# Swapping residues in a nanobody against an archaeal DUF192 protein

The surface this nanobody covers on its target, an archaeal DUF192 domain-containing protein, combines loops rich in phenylalanine with several strands and a helical stretch. All structures and binding outcomes here come from computation, with nothing measured experimentally.

Target: MIQNKTKNKILTDESKLLSNPWEQSKGLMFSKKKGDYGLIFDFGKERQVSLHMFFVFYSIDVLFLDSNKKVVDMKQGFKPFTTYTAKKRVKYVLELPNKVISLTNTSLGDLISIK

Starting nanobody: QVQLQESGGGLVQAGGSLTLSCAVSGLTFSLYNTGWFRQAPGKEREFVAAINSSGDITYYTDSVKGRFTISRDNAKNTVFLQMNSLKPEDTAVYYCAAERPRKYGAGLADQPNIYWGQGTQVTVSS

Computed backbone of the complex, before any changes:
Amino acid sequence: MIQNKTKNKILTDESKLLSNPWEQSKGLMFSKKKGDYGLIFDFGKERQVSLHMFFVFYSIDVLFLDSNKKVVDMKQGFKPFTTYTAKKRVKYVLELPNKVISLTNTSLGDLISIK
Amino acid sequence: QVQLQESGGGLVQAGGSLTLSCAVSGLTFSLYNTGWFRQAPGKEREFVAAINSSGDITYYTDSVKGRFTISRDNAKNTVFLQMNSLKPEDTAVYYCAAERPRKYGAGLADQPNIYWGQGTQVTVSS
């Protein structure tokens, strides 16, 4: 479960933690699993992060968190076949279903809980 | 052993047409999304067109919509790019690409898990 503690809203009920470079490079390989599912990238330390949407045919929402799990950047409606570079160094990236940021009123500075 | 081999490039006058082909081996082609990227001199590689593994979803960059058509033949392990109404700004090396479908979204841009071809040159003269 991924939760916005500041807004007291659930972002996703189900999530997968990706904590090593192999998992982070693969994502969820060959998954037929559909529905609302959060991916959590944990880089172990704050770093610059760039993402790509190559071969993703739908939009997603993305939260970028510092080491305190505070939202320091976000990308709403991250479109297919584009890239995005986080504006801040981050320890966590949360990939969420499209529109979750707007539906939960998630904002910069909000505190996120990952369980 | 994964190989993506482009063909069909060449020199063509503006307004002309070309068909690019990409033969794919060393993987189970029907499980892979495929597409075309291009790189003009002095520019970064950019997306052109993509088609999902089953062939029922396509996506195009805006500058090629209505002029380019991507297709695939899973029986022949081949992806095609039909390029019509070519313009000088379409001049580039065209790369075939393949990647396994991911459940969710973005990958890390500094660690992409994409197979690339060697490229084929397309030159559109005015």

Numbering is sequential along each chain, without an antibody scheme. Swaps are always in the binder, and each variant is built from and compared with the parent, the best design so far.

## Tyr104Arg/Ala109Leu

In CDR3, Tyr104 touches target Tyr37 and Leu39, while Ala109 sits against target Ser50 and Leu51. Were the binder to take both swaps, predicted binding would improve, so this becomes the parent.

Arg104 hydrogen-bonds to the target's Gly35 backbone and meets its Tyr58. Leu109 keeps a backbone bond to target Ser50 and reaches His52 and Thr83. Fuller packing may help, though either swap could be responsible.

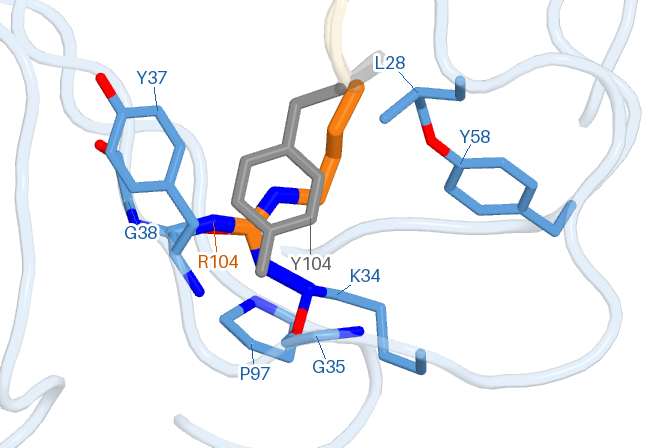
Tyr104Arg near target Gly35, Tyr37 and Tyr58, with the old side chain gray, the new one orange and target residues blue. The close-ups each come from a single predicted structure, whose polar contacts are dashed; the discussion ignores those that don't recur across predictions.

## Ser53Arg/Arg102Lys/Leu109Ile

CDR2's Ser53 has no steady contact. In CDR3, Arg102 bonds to the target backbone at Leu28 and Phe54, and Leu109 lies along its Ser50 strand. The computed call is weaker binding.

Ile109 keeps leucine's contacts and Arg53 finds no partner. Lys102 loses the hydrogen bonds, a possible cost.

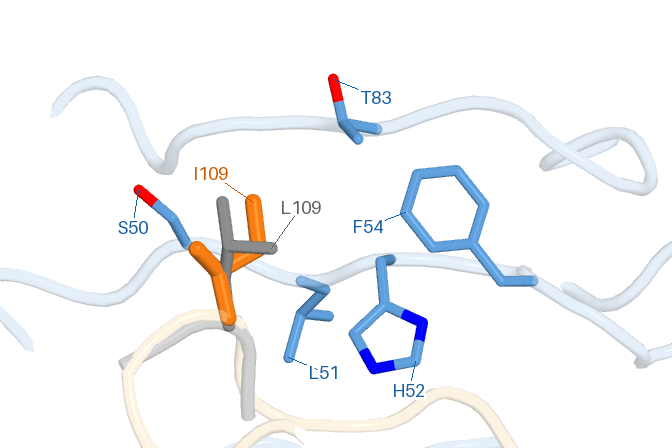
Leu109Ile beside target Ser50, His52 and Thr83.

## Ala106Asn/Gln111Met

CDR3's Ala106 nestles against target Leu51 and Met53, its backbone bonded to target Glu95, while Gln111 has no steady partner. The predicted verdict is strongly destabilizing.

No reliable bound arrangement emerges. A larger, polar residue may not fit alanine's hydrophobic niche.

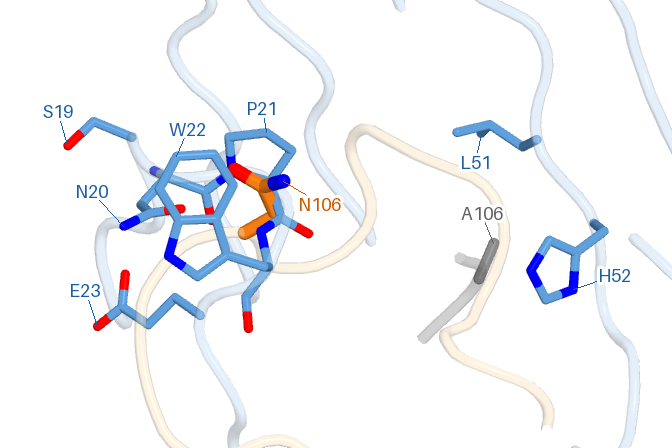
Ala106Asn, with the variant laid onto the parent's pose, near target Pro21, Leu51 and His52.

## Ile57Gly/Arg104Tyr/Asp110Thr

CDR2's Ile57 has no steady contact in this parent, Arg104 bonds to target Gly35, and Asp110 forms a salt bridge with target Arg47. With these swaps, binding would be expected to drop.

Tyr104 meets target Met29 and Tyr37, but Thr110 only grazes Arg47. Losing the charge pair is a plausible cause.

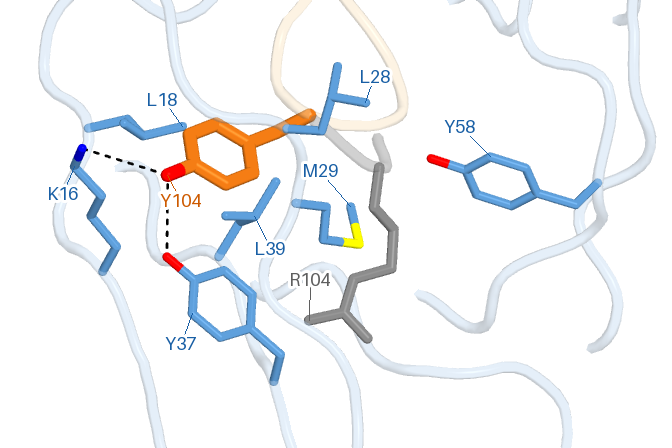
Arg104Tyr near target Met29, Tyr37 and Tyr58.

## Thr34Val/Asn113Thr

CDR1's Thr34 brushes target Phe55, and CDR3's Asn113 has no lasting contact. Modelled binding comes out stronger, and both swaps carry forward.

Val34 still only brushes Phe55, and Thr113 just reaches target Ser25. These contacts don't explain the gain.

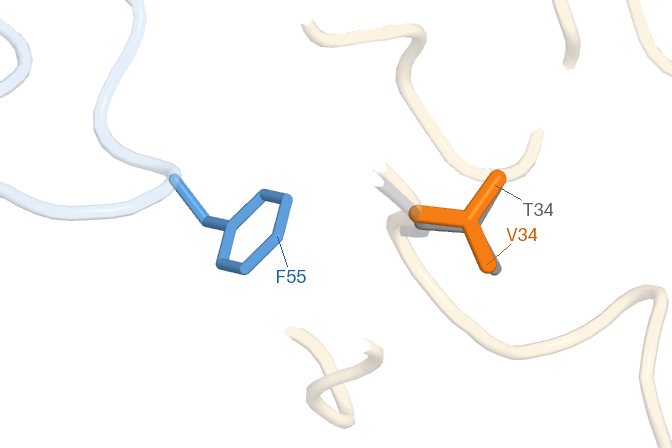
Thr34Val beside target Phe55.

## Ile51Tyr/Lys103Trp/Gly105Tyr

CDR2's Ile51 grazes target Phe57. In CDR3, Lys103 pairs backbone to backbone with target Lys26, Gly27 and Leu28, and Gly105 bonds to target Glu95. The swaps are predicted to destabilize binding.

Tyr51 changes little. The other rings find packing partners, including target Leu39, but position 103 loses its backbone bonds, which the added bulk may not repay.

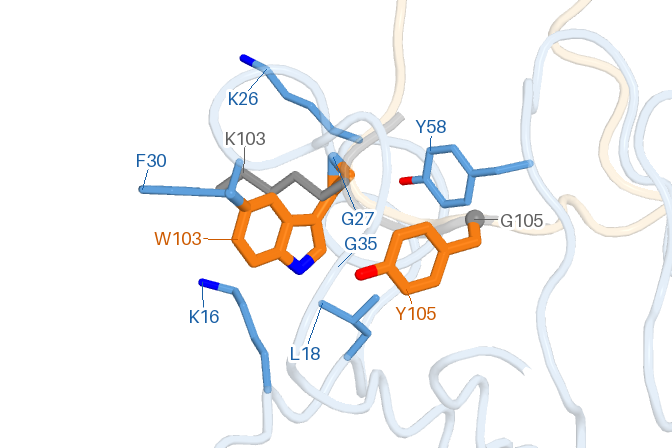
Lys103Trp/Gly105Tyr among target Lys26, Gly27, Phe30 and Tyr58.

## Asn33Leu/Thr113Met

CDR1's Asn33 rests on target Phe55 and Phe57, while Thr113 skims target Ser25. Making both swaps would bring a large predicted loss.

Met113 settles against Ser25, but binder Leu33, Asn52 and Ile57 all lack the parent's contact with Phe57. Extra hydrophobicity seems no substitute for fit around that ring.

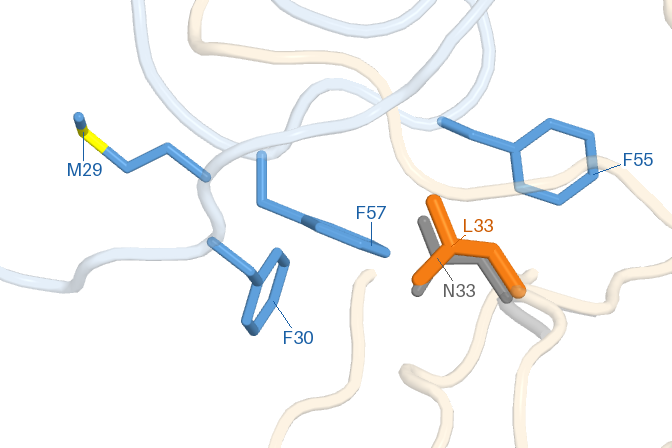
Asn33Leu near target Phe55 and Phe57.

## Ile51Thr/Thr113Pro/Ile114Gln

Ile51 and Thr113 touch the target only lightly, whereas CDR3's Ile114 covers target Phe54 and Phe55. The computed call is much weaker binding.

Thr51 stays marginal and Pro113 reaches Phe55, but Gln114 holds no steady contact. A polar amide is probably poor cover for those rings.

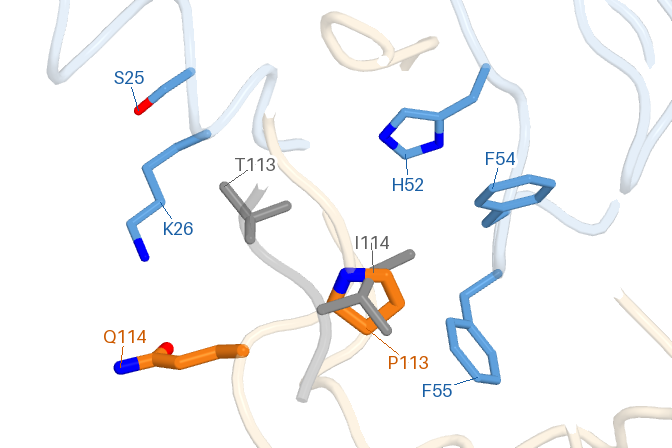
Ile114Gln/Thr113Pro near target Ser25, Phe54 and Phe55.

## Asn52Tyr/Ala106Met/Leu108Gln

CDR2's Asn52 touches target Phe57, while CDR3's Ala106 and Leu108 meet target Leu51 and Phe43 respectively. The modelled verdict is heavily destabilizing.

The complex has no dependable pose. Crowding at 52 or 106, or polarity at 108, could each be responsible.

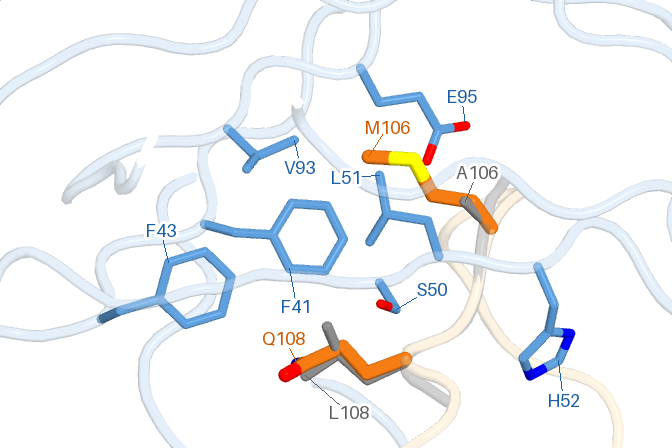
Ala106Met/Leu108Gln near target Phe43, Leu51 and Glu95.

## Ile51Lys/Pro101Ala/Arg102Asn

Ile51 grazes target Phe57, CDR3's Pro101 touches target Met29, and Arg102 bonds to the target backbone at Leu28, Met29 and Phe54. Were all three swapped, predicted binding would rise, making this the new parent.

The new residues make little contact, but binder Ala106 gains target Met53 and Phe78, and Leu108 gains target Phe41. Perhaps CDR3 seats better without the proline. Arg102's bonds are evidently dispensable here, so their loss may not explain the Lys102 variant either.

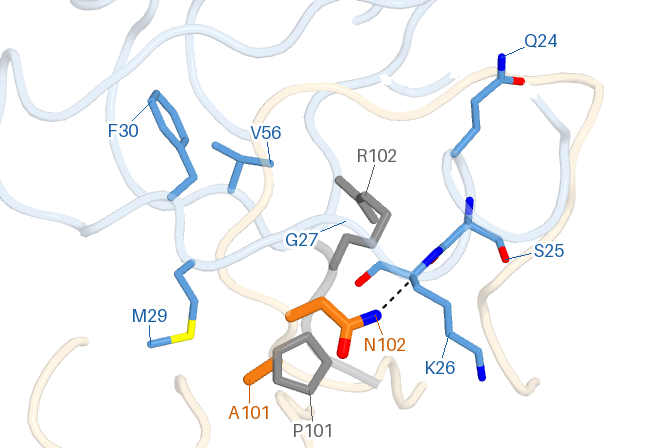
Arg102Asn/Pro101Ala near target Lys26, Gly27 and Met29.

## Asn102Asp/Leu108Val

Asn102 skims the target loop around Leu28, and Leu108 lies against target Gln24, Phe41 and Phe43. Computed binding is weaker than the parent's.

Asp102 touches target Met29. Val108 keeps the rings but loses Gln24, while binder Ala106 loses target Phe78 and Leu109 loses target Thr83. Valine may be too short to seat the loop.

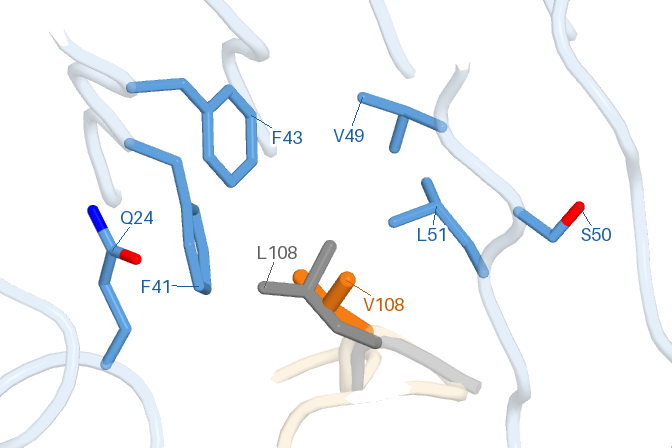
Leu108Val near target Gln24, Phe41 and Phe43.

## Arg104Tyr/Leu109Gln

Arg104 now rests on target Gly27, and Leu109 spans target Ser50, Leu51, His52 and Thr83. This pair is predicted to be destabilizing.

Tyr104 meets target Leu28, Leu39 and Tyr58. Gln109 adds a hydrogen bond to the Leu51 backbone but loses Thr83, so nonpolar packing may be worth more here.

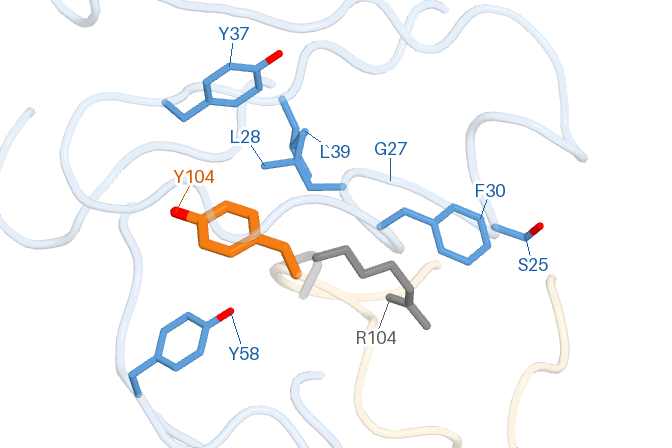
Arg104Tyr near target Gly27, Leu28, Leu39 and Tyr58.

## Lys51His/Leu108Asn/Leu109Phe

Lys51 lies at the edge of target Phe57, Leu108 against target Phe41 and Phe43, and Leu109 along the target's Ser50 strand. With these swaps, binding would be expected to fall sharply.

His51 stays peripheral and Phe109 adds target Phe54, but Asn108 makes only glancing contacts. The lost hydrophobic packing at 108 is the likeliest cost.

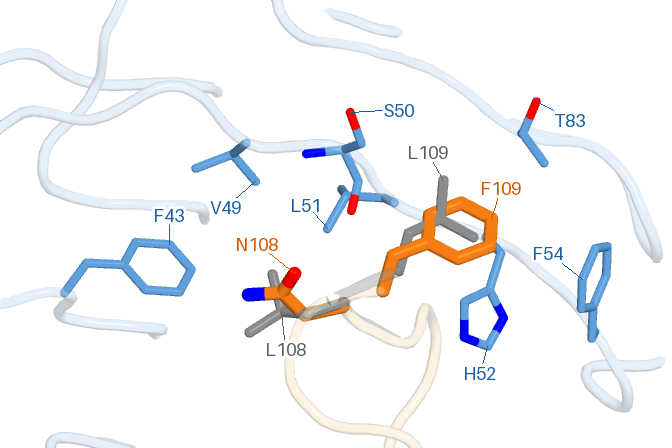
Leu109Phe/Leu108Asn near target Phe43, Ser50, His52 and Phe54.

## Ala50Trp/Thr113Asn

CDR2's Ala50 sits among target Phe55, Phe57 and Phe81, and Thr113 now rests on target Ser25. The predicted call is far weaker binding.

No convincing complex forms in the model. Earlier parents tolerate Asn113, which points to tryptophan overfilling the space between the rings.

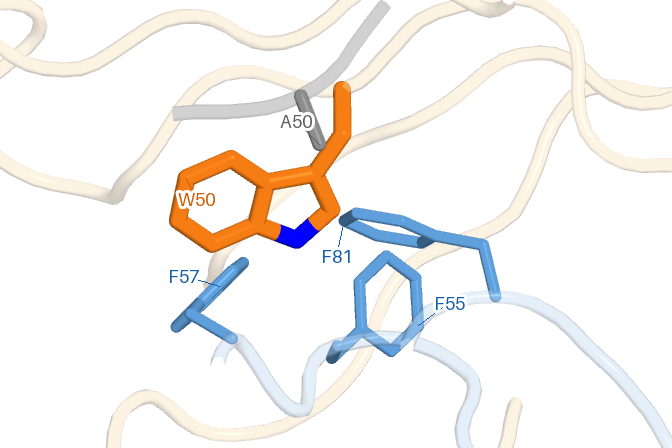
Ala50Trp among target Phe55, Phe57 and Phe81.

## Arg104Tyr/Leu108Trp

Arg104 touches target Gly27, and Leu108 touches target Gln24, Phe41 and Phe43. The computed verdict is severely destabilizing.

Both new rings find partners, with Trp108 reaching target Asn20 and Pro21. However, binder Ala106 loses target Met53 and Phe78, and Gln111 loses its bond to Gln24. The bulk may lever CDR3 out of place.

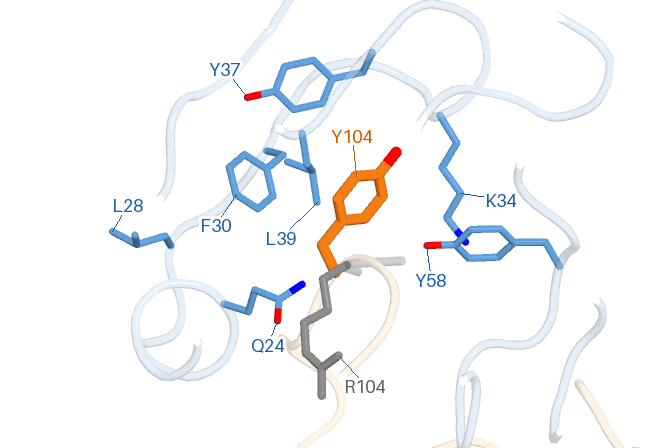
Arg104Tyr near target Gln24, Tyr37, Leu39 and Tyr58.

## Asp56Pro/Ala97His

CDR2's Asp56 has no steady partner, while Ala97, at the base of CDR3, touches target Phe55. Were the binder to adopt both swaps, predicted binding would suffer badly.

Pro56 remains unengaged. His97 still touches Phe55, but binder Phe37 loses that ring, and Asn33 and Ala50 lose target Phe57. Histidine probably wedges the surfaces apart.

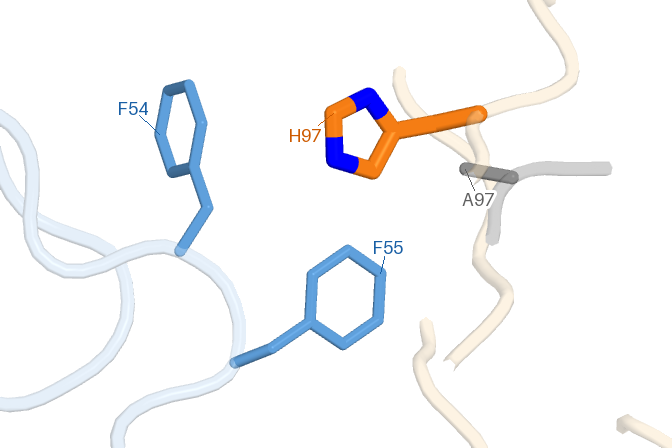
Ala97His beside target Phe54 and Phe55.

## Ala97Leu/Leu108Ser/Ile114Phe

Ala97 and Ile114 both meet target Phe55, and Leu108 covers target Phe41 and Phe43. Modelled binding is greatly weakened.

Ser108 leaves its rings, and Phe114 trades Phe55 for target His52. With Leu97, binder residues 33, 37 and 50 lose the same contacts as with His97, suggesting that size is the trouble at 97.

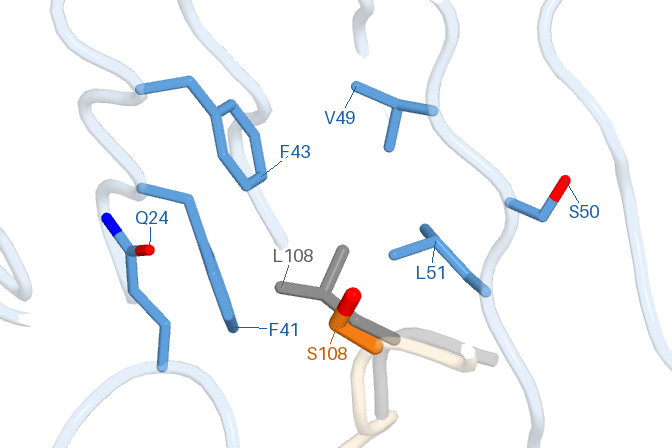
Leu108Ser near target Gln24, Phe41 and Phe43.

## Asp56Gly/Asn102Tyr/Leu109Ser

Asp56 has no steady contact, Asn102 skims target Lys26, Leu28 and Met29, and Leu109 reaches from target Ser50 to Thr83. The predicted effect is destabilizing.

Neither Gly56 nor Tyr102 engages the target. Ser109 keeps the backbone bond to Ser50 but loses target Leu51, His52 and Thr83, probably for lack of reach.

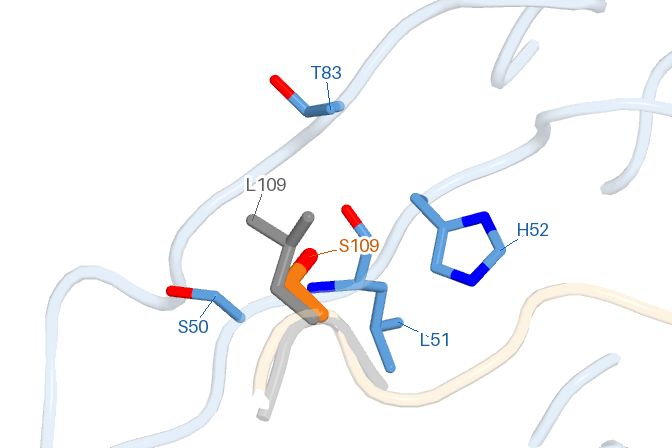
Leu109Ser near target Ser50, Leu51, His52 and Thr83.

## What this target wants from a binder

The best design carries Thr34Val/Ile51Lys/Pro101Ala/Arg102Asn/Tyr104Arg/Ala109Leu/Asn113Thr. It is predicted to bind far better than the start, with a confidently modelled interface.

Final nanobody: QVQLQESGGGLVQAGGSLTLSCAVSGLTFSLYNVGWFRQAPGKEREFVAAKNSSGDITYYTDSVKGRFTISRDNAKNTVFLQMNSLKPEDTAVYYCAAERANKRGAGLLDQPTIYWGQGTQVTVSS

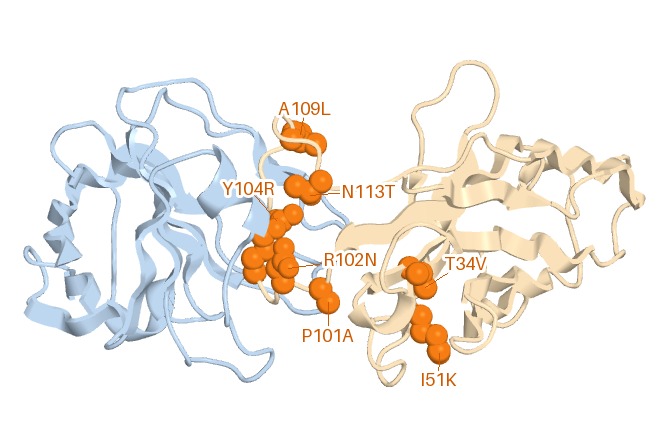
The final complex, with the target pale blue, the binder pale orange and side chains that differ from the start as orange spheres.

Every variant combines swaps, so the preferences at single positions are inferences. Around target Phe54, Phe55, Phe57 and Phe81, the predictions favor a close fit: small alanines at binder 50 and 97, Asn33, and hydrophobic Ile114. Binder Phe37, Phe47 and Tyr59 supply aromatic packing there, though no swap tests them.

Along the target's Ser50 to His52 strand, they favor keeping the backbone bonds from binder Gly107 and Leu109. The preferred side chains nearby are a small alanine at 106, leucine at 108 against target Phe41 and Phe43, leucine at 109 reaching target Thr83, and acidic Asp110 opposite target Arg47. Variants restoring tyrosine in place of Arg104 consistently do worse.

The predictions argue against enlarging the three snug alanines, putting polar residues at 108, 109 or 114, and adding large rings to CDR3 just to gain contacts.